# Stepwise changes to a nanobody against a bacterial protein-tyrosine-phosphatase

The target was a bacterial protein-tyrosine-phosphatase, with this sequence: MEKIERRMKIVFVCTGNTCRSPMAEIVFKKLLAEKLGCHIHELPDKGFEILSGGLAAYDGMAASPNATIVVQKLGVSLEDHQSRYVDVDLIKHSDAVLVMTKNHLDIFQDRFHDQHLPVHMLSFSGSDISDPFGGDEKVYSQCLSEIQENLRHLVFKILS

The starting nanobody, numbered sequentially along the chain like the target, was: QVQLQESGGGLVQAGGSLRLSCAASGTTLRFRNTGWYRQAPGKEREFVATIGFLGHLNYADSVKGRFTISRDNAKNTVYLQMNSLKPEDTAVYYCAVRVSGGGSREYWGQGTQVTVSS

The two are predicted to dock like this:
């Protein structure tokens, strides 16, 4: 694996950066690290910059407890997650910005069209990723399952 | 070892068409965001169009509806189809690949001249 061929920046975006985009970020890191045969903390050295943010986030908020619980079943942790507002510094030079819903896509395009960034819905089918906010652990697990299926396709597209 | 080679430029009358090609070696364009930029004499280089590795297309307002970017993965080549050309489209056109992840790295071709006569 050559550094130049595998350098990529991916940013996952939702509303608050406490539910969907933190889950997408950490699960994507897990899946990518598994395929590369490395640990998540080694991804930056291998040229991968994987971040998340929220279109209406306050900086420094923890991930939802239910988001943390459901990803922990996959062997990863969101306990150190701090939410981040989506600004130009977060998204500049991204190879892809992945949003959770059509509404996120519209807001992002309206706000950042002058940055000429490649923004897409995470769902390859074009469906919204369901919002688990206010739901119980089962609702979060269903949301995570939607996210995982699309992330497996994304990892495949990046590494194959 | 990444090399980008533009071709397809030339002299064309206003209203005409040209298709530019950007052939790559040393990298696989299927996995990269690739763009076209242009620079007229005495002006700064400006964005024209991009195609993302997931298929997202973006165009400068000045070319939207007239230019189309596309990619042929089998030929490792990105194209810019330019229709309804105007004298103000006269410039050297460059293709570029940007690689992110811990820092930006850009690779540029040598450029191809497009001249649109009135």
């Amino acid at each position: 694996m050559e550094k130049i061929e595998r350098r990529m920046k991916i940013v996952f975006v939702c509303t608050g950066n406490t539910c969907r985009s933190p889950m997408a970020e950490i699960v994507f890191k897990k899946l990518l690290a598994e395929k590369l045969g490395c640990h998540i903390h080694e991804l930056p050295d291998k040229g991968f910059e994987i971040l998340s943010g929220g279109l209406a986030a306050y900086d420094g908020m923890a991930a939802s407890p239910n988001a943390t619980i459901v990803v922990q079943k996959l062997g990863v942790s969101l306990e150190d997650h701090q939410s981040r507002y989506v600004d130009v510094d977060l998204i500049k030079h991204s190879d892809a910005v992945l949003v959770m819903t059509k509404n996120h896509l519209d807001i992002f395009q309206d706000r950042f069209h002058d940055q000429h960034l490649p923004v897409h819905m995470l769902s390859f089918s074009g469906s919204d990723i369901s919002d688990p906010f206010g739901g119980d652990e089962k609702v979060y697990s269903q949301c995570l399952s939607e996210i995982q299926e699309n992330l497996r396709h994304l990892v495949f597209k990046i590494l194959s | 070892q990444v090399q980008l080679q533009e071709s397809g430029g030339g002299l064309v009358q206003a209203g005409g068409s040209l298709r530019l090609s950007c052939a790559a070696s040393g990298t696989t364009l299927r996995f990269r965001n690739t763009g076209w930029y242009r620079q007229a004499p005495g002006k700064e280089r400006e964005f024209v169009a991009t195609i993302g590795f997931l298929g997202h297309l973006n165009y400068a307002d000045s070319v939207k509806g007239r230019f189309t970017i596309s990619r042929d993965n089998a030929k490792n080549t990105v194209y810019l189809q330019m229709n309804s050309l105007k004298p103000e489209d006269t410039a050297v056109y460059y293709c570029a690949v940007r690689v992110s992840g811990g820092g930006s790295r850009e690779y540029w071709g040598q450029g191809t001249q497009v001249t649109v006569s009135s």

All structures and changes in binding described here were computed, and none was measured.

## Step 1: F31L

The first swap replaced an aromatic ring in CDR1 with a smaller aliphatic side chain. The starting design could not be placed reliably on the target, so F31 had no assignable contacts. Following F31L, predicted affinity increased greatly, and the variant became the running best.

L31 rested against target R6, M8 and I158. Leucine probably fitted the nonpolar surface of M8 and I158 more comfortably than a rigid ring, although there was no dependable starting pose for comparison.

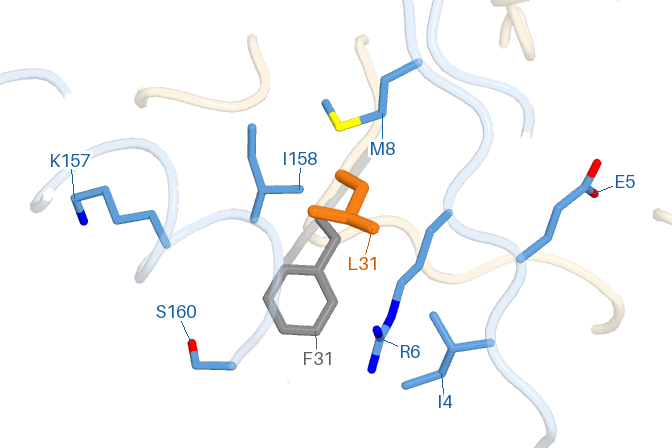
F31L near target R6, M8 and I158, with the old side chain in gray, the new one in orange and target residues in blue. Throughout, dashed lines are the polar contacts of just the one model drawn; some don't hold up in repeat predictions, and the text doesn't count them.

## Step 2: G52S

G52, in CDR2, only grazed target P118. When serine took its place, modelled binding worsened, and the swap was dropped.

S52 made fuller contact with P118, but binder N33 lost its hold on the same proline. Binder R32 and L54 gained contacts with target E5 and K157, respectively. Even a small side chain may have crowded this spot and shifted the neighboring loops.

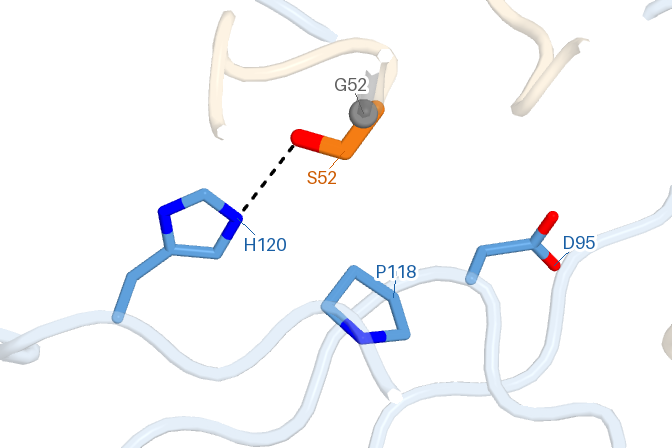
G52S with target D95, P118 and H120.

## Step 3: G101P

The backbone of G101, in CDR3, formed a hydrogen bond to target R7. G101P was flagged for a large predicted loss of affinity and was discarded.

The variant had no reliable placement on the target. Proline lacks an amide hydrogen and restricts backbone angles, so it may have ruled out a loop shape that glycine allowed.

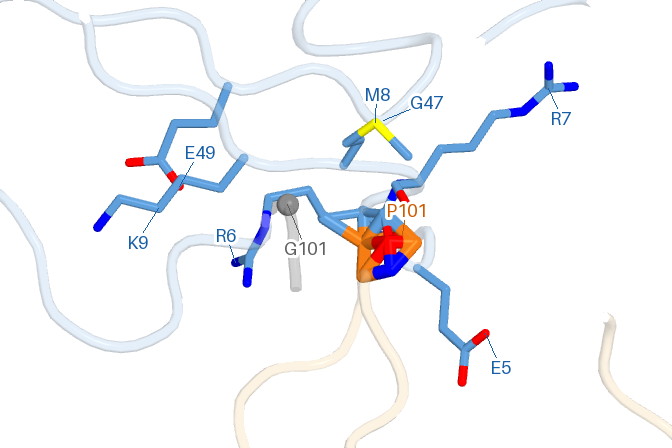
G101P beside target R7, M8, K9 and E49.

## Step 4: R32Y

R32, in CDR1, donated hydrogen bonds to the backbone of target E5 and R7. With R32Y in place, predicted binding fell, so arginine stayed.

Y32 kept a bond to the R7 backbone and lay against target R7 and D95, but the E5 bond disappeared. Binder L54 also lost contact with target L154. A single hydroxyl was probably a poor substitute for a charged group able to serve several carbonyls at once, especially near acidic D95.

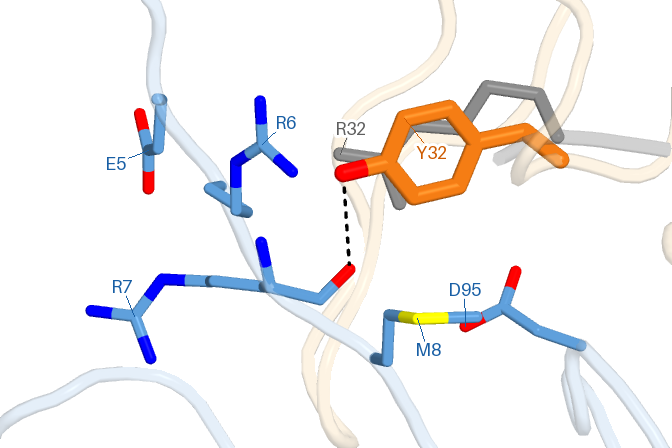
R32Y with target E5, R7 and D95.

## Step 5: H56Y

H56, in CDR2, lay against target P118 and H120. When tyrosine was introduced, the modelled complex was tighter, and H56Y joined F31L in the running best.

Y56 extended along the target loop formed by H116, L117 and P118. Two hydrogen bonds appeared elsewhere, from binder N58 to target H116 and from the binder G102 backbone to target E49. The benefit may have come from broader coverage of the loop, from these indirect adjustments, or from both.

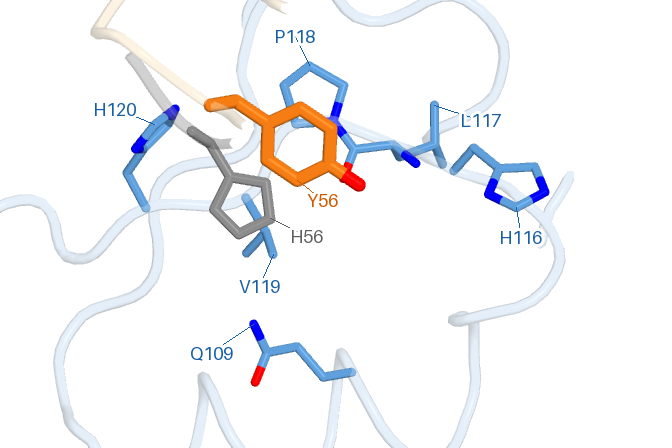
H56Y alongside target H116, L117, P118 and H120.

## Step 6: Y56E

This swap put an acidic side chain where Y56 had covered target H116, L117 and P118. According to the model, Y56E probably left affinity about the same, and tyrosine was retained.

E56 lay against target P118, V119 and H120, while both hydrogen bonds gained in step 5 vanished. Neither those bonds nor an aromatic ring therefore seemed essential. The position appeared able to use either end of this target segment.

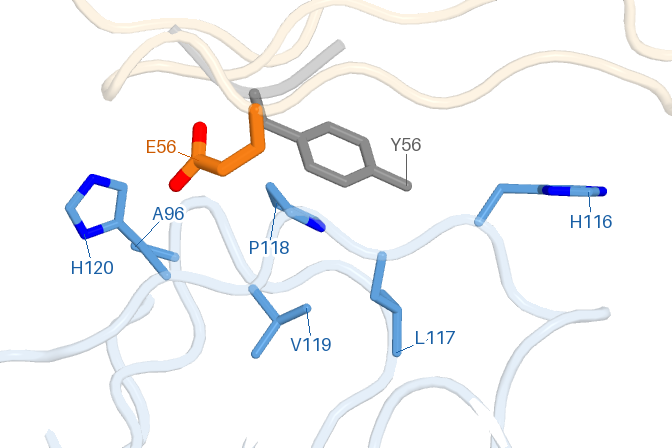
Y56E beside the target segment from H116 to H120.

## Step 7: G101W

Here the largest side chain replaced G101, whose backbone bonded to target R7. Computed affinity decreased sharply relative to the running best, and glycine was kept.

W101 leaned on target R7 and E49, but the interface rearranged. Binder F53 left target L154 and K157 for D95 and A96. Binder N33 gained a bond to the target D95 backbone, and binder R30 lost its bond to the target I158 backbone. The bulky ring seemed to have displaced the nanobody from the helix carrying L154 to I158. Together with step 3, this suggested a need for glycine's small size or flexibility.

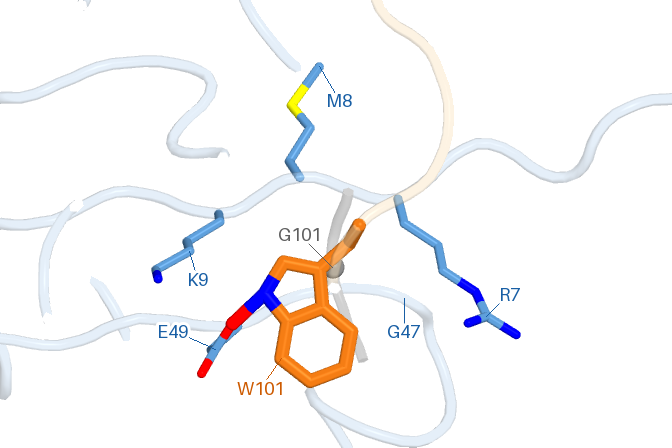
G101W with target R7, K9 and E49.

## Step 8: L31R

L31 of CDR1 sat against target M8 and I158. The predicted consequence of changing it to arginine was poorer binding, and the swap was not carried forward.

R31 still touched both residues and bonded to the I158 backbone, but binder R30 lost its own bond there. The new positive charge also lay close to target R6. Repulsion, with one hydrogen bond merely traded for another, plausibly explained the preference for neutral leucine.

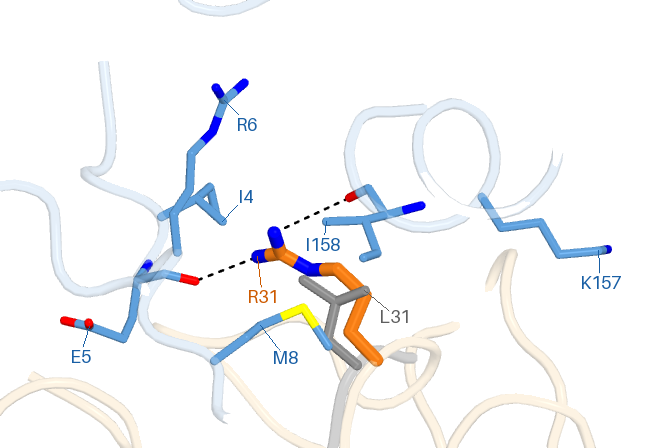
L31R among target R6, M8 and I158.

## Step 9: G55E

G55, in CDR2, made only glancing contact with target H120. The prediction for G55E indicated little or no change in affinity, and the running best stood.

E55 found no lasting partner and probably faced solvent, where charge is easily accommodated. The bond from the binder G102 backbone to target E49 was lost, again without evident cost.

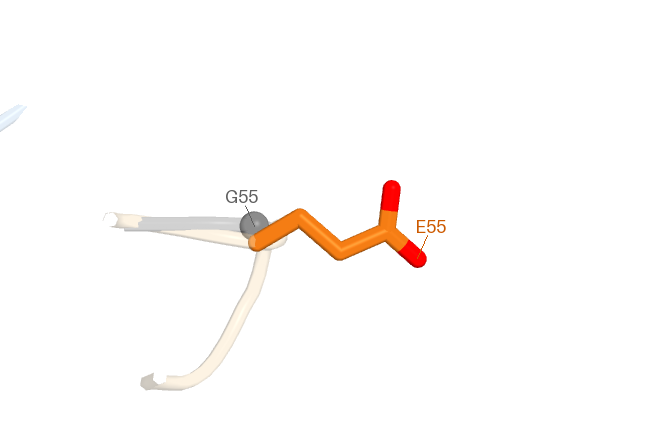
G55E, with no target residue near enough to be drawn.

## Step 10: R30E

R30, in CDR1, formed hydrogen bonds to the backbone of target K157 and I158. With its charge reversed by R30E, predicted binding fell steeply, and arginine was retained.

E30 made no persistent contact. Binder L31 lost target M8, binder F53 lost target K157 and gained A96, and binder N33 engaged target D95. Carbonyls near the end of a helix welcome a positive hydrogen-bond donor, which glutamate cannot supply. Losing this anchor probably let the binder slide, much as in step 7.

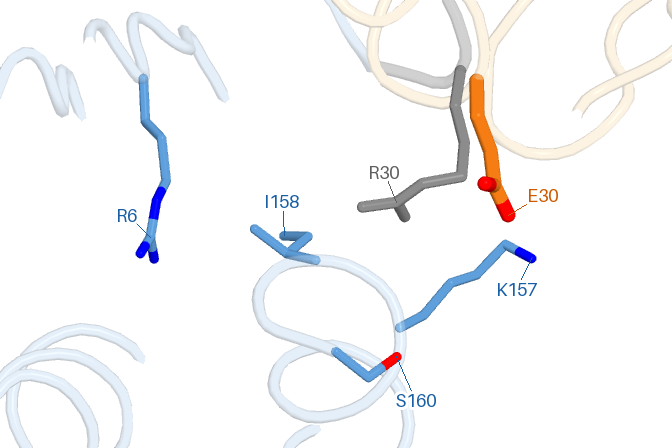
R30E near target K157, I158 and S160.

## Step 11: R32T + F53L + G101Y

These swaps spanned all three CDRs. In the running best, R32 bonded to the backbone of target E5 and R7 and formed a salt bridge with target D95. F53 nestled among target M8, L154, K157 and I158, and the G101 backbone bonded to target R7. When the swaps were introduced together, the complex was predicted to be far weaker, and none was kept.

No dependable pose emerged. The set removed a charged anchor, shrank a hydrophobic contact and added bulk at position 101. Steps 4 and 7 made the first and last plausible causes, but the effects could not be separated.

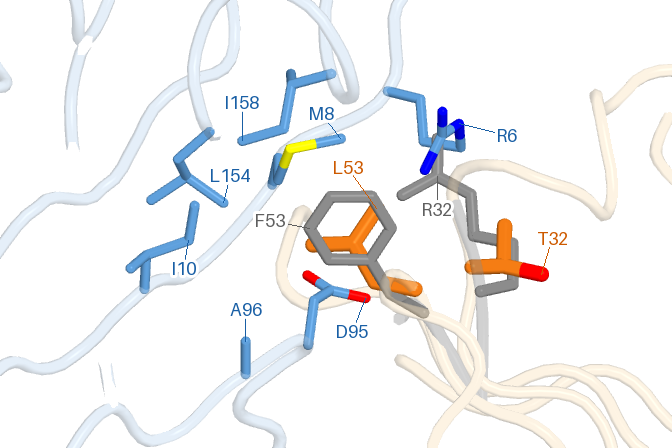
R32T and F53L with target M8, D95, L154 and I158.

## Step 12: R98V + S100G + G102P

All three swaps lay in CDR3. R98 and S100 each touched and hydrogen-bonded to target H93, and the S100 backbone also paired with that of target M8. The G102 backbone bonded to target R7 and E49. According to the model, the combination probably boosted affinity, and it entered the running best.

V98 kept contact with H93, the G100 backbone bonded to target D95, and P102 preserved the R7 bond while resting on target G47. Binder T28 and S104 gained hydrogen bonds to target E5 and H93, respectively, while binder G101 lost its bond to R7. Glycine may have allowed a new turn that proline then stiffened, but no swap could be credited individually.

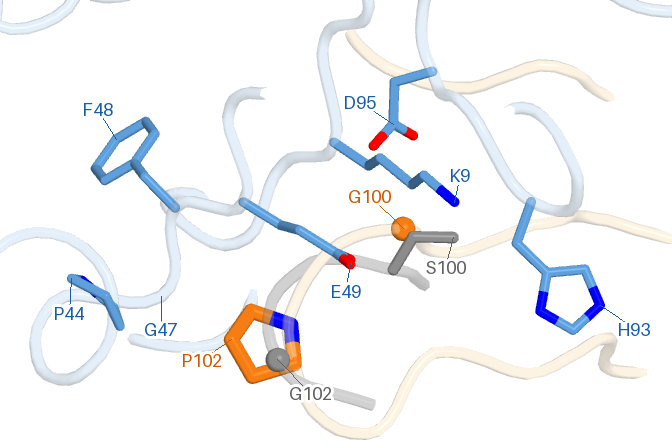
S100G and G102P with target G47, E49, H93 and D95.

## Step 13: R32Y + Y56K + R105S

R32 now bonded to the backbone of target I4 and R7 and paired with target D95. Y56 covered target H116, L117, P118 and H120 and bonded to the L117 backbone, while R105 of CDR3 only brushed target H93. After the three swaps, predicted affinity decreased greatly, and the running best was unchanged.

Y32 touched target R6 and D95 without arginine's polar bonds, K56 touched only H120, and S105 had no stable partner. The bond from binder T28 to target E5 also disappeared. R32Y had been unfavorable alone and probably contributed, but the shares of the other swaps were unknown.

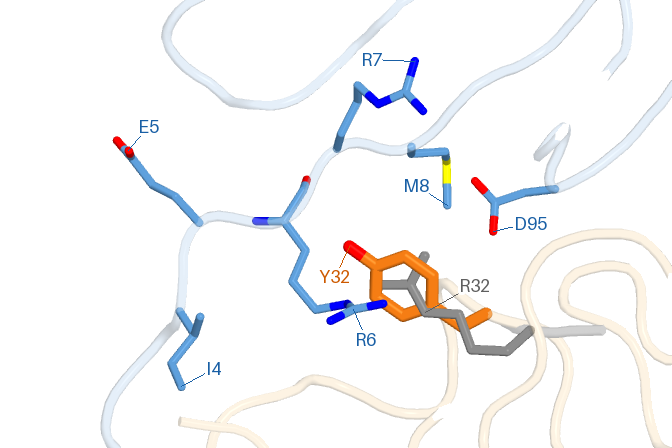
R32Y with target I4, R6, R7 and D95.

## Step 14: R30L + F53I + G100R

R30 bonded to the target K157 backbone, F53 contacted target M8, L154, K157 and I158, and the G100 backbone bonded to target D95. With these three swaps, modelled binding became much worse, and all were discarded.

The complex could no longer be positioned with confidence. Leucine could not supply R30's hydrogen bond, isoleucine offered less surface than phenylalanine, and arginine may have crowded the CDR3 turn. Any or all could have been responsible.

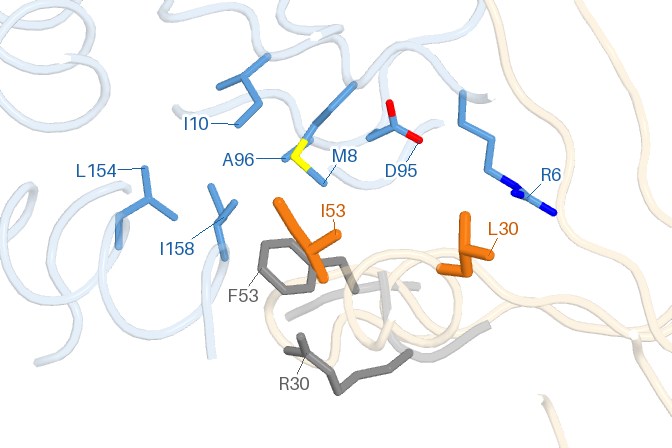
R30L and F53I with target M8, L154 and I158.

## Step 15: Y56H

This swap restored the original histidine where Y56 spanned target H116, L117, P118 and H120 and bonded to the L117 backbone. Y56H was predicted to have little effect on affinity, and tyrosine remained.

H56 contacted target P118, V119 and H120 and bonded to the V119 backbone. Binder E106 gained a bond to target H93, while the bonds from binder T28 to target E5 and binder R32 to target I4 were lost. Tyrosine's advantage in step 5 may have depended on the earlier CDR3, but the contacts did not settle this.

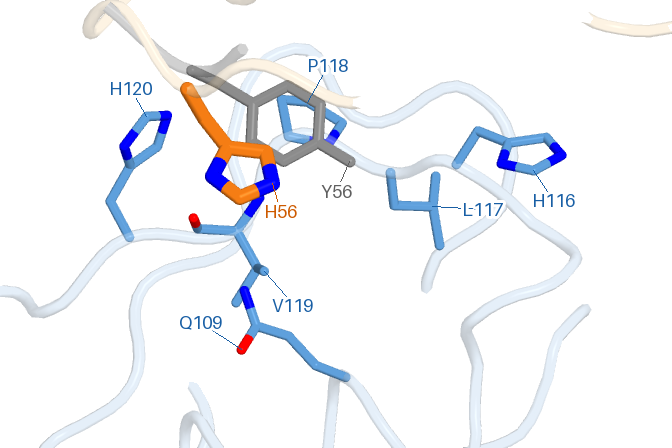
Y56H beside target H116, L117, P118, V119 and H120.

## The final design

The best design overall came from step 12 and carried F31L + H56Y + R98V + S100G + G102P. It had a confidently modelled interface and was predicted to bind far better than the starting nanobody.

Its sequence was: QVQLQESGGGLVQAGGSLRLSCAASGTTLRLRNTGWYRQAPGKEREFVATIGFLGYLNYADSVKGRFTISRDNAKNTVYLQMNSLKPEDTAVYYCAVVVGGPGSREYWGQGTQVTVSS

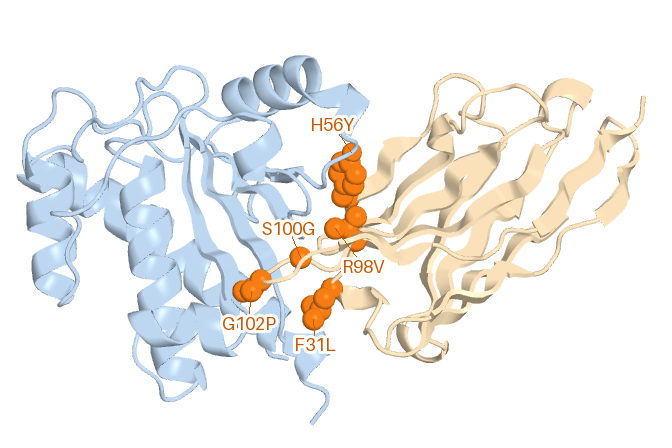
The final complex, with the target in pale blue, the binder in pale orange and side chains that differ from the start as orange spheres.

## What this target wants from a binder

The predictions favored hydrophobic side chains on the patch formed by target M8, L154 and I158, supplied by binder L31, F53 and L54. Leucine at position 31 outperformed both phenylalanine and arginine. F53 appeared central, although it was never changed alone.

Around this patch, the predictions favored long, positive hydrogen-bond donors. Binder R30 held the target K157 backbone, and binder R32 linked the backbone of target I4 and R7 with D95. In CDR3, the favored arrangement kept G101 and combined V98, G100 and P102, following the surface near target R7, G47, H93 and D95. Binder position 56 was more permissive, with tyrosine, histidine and glutamate all able to lie along the target segment from H116 to H120.

The predictions argued against replacing R30 or R32, placing a positive charge at binder position 31 beside target R6, adding even serine at position 52, and putting proline or a bulky ring at position 101.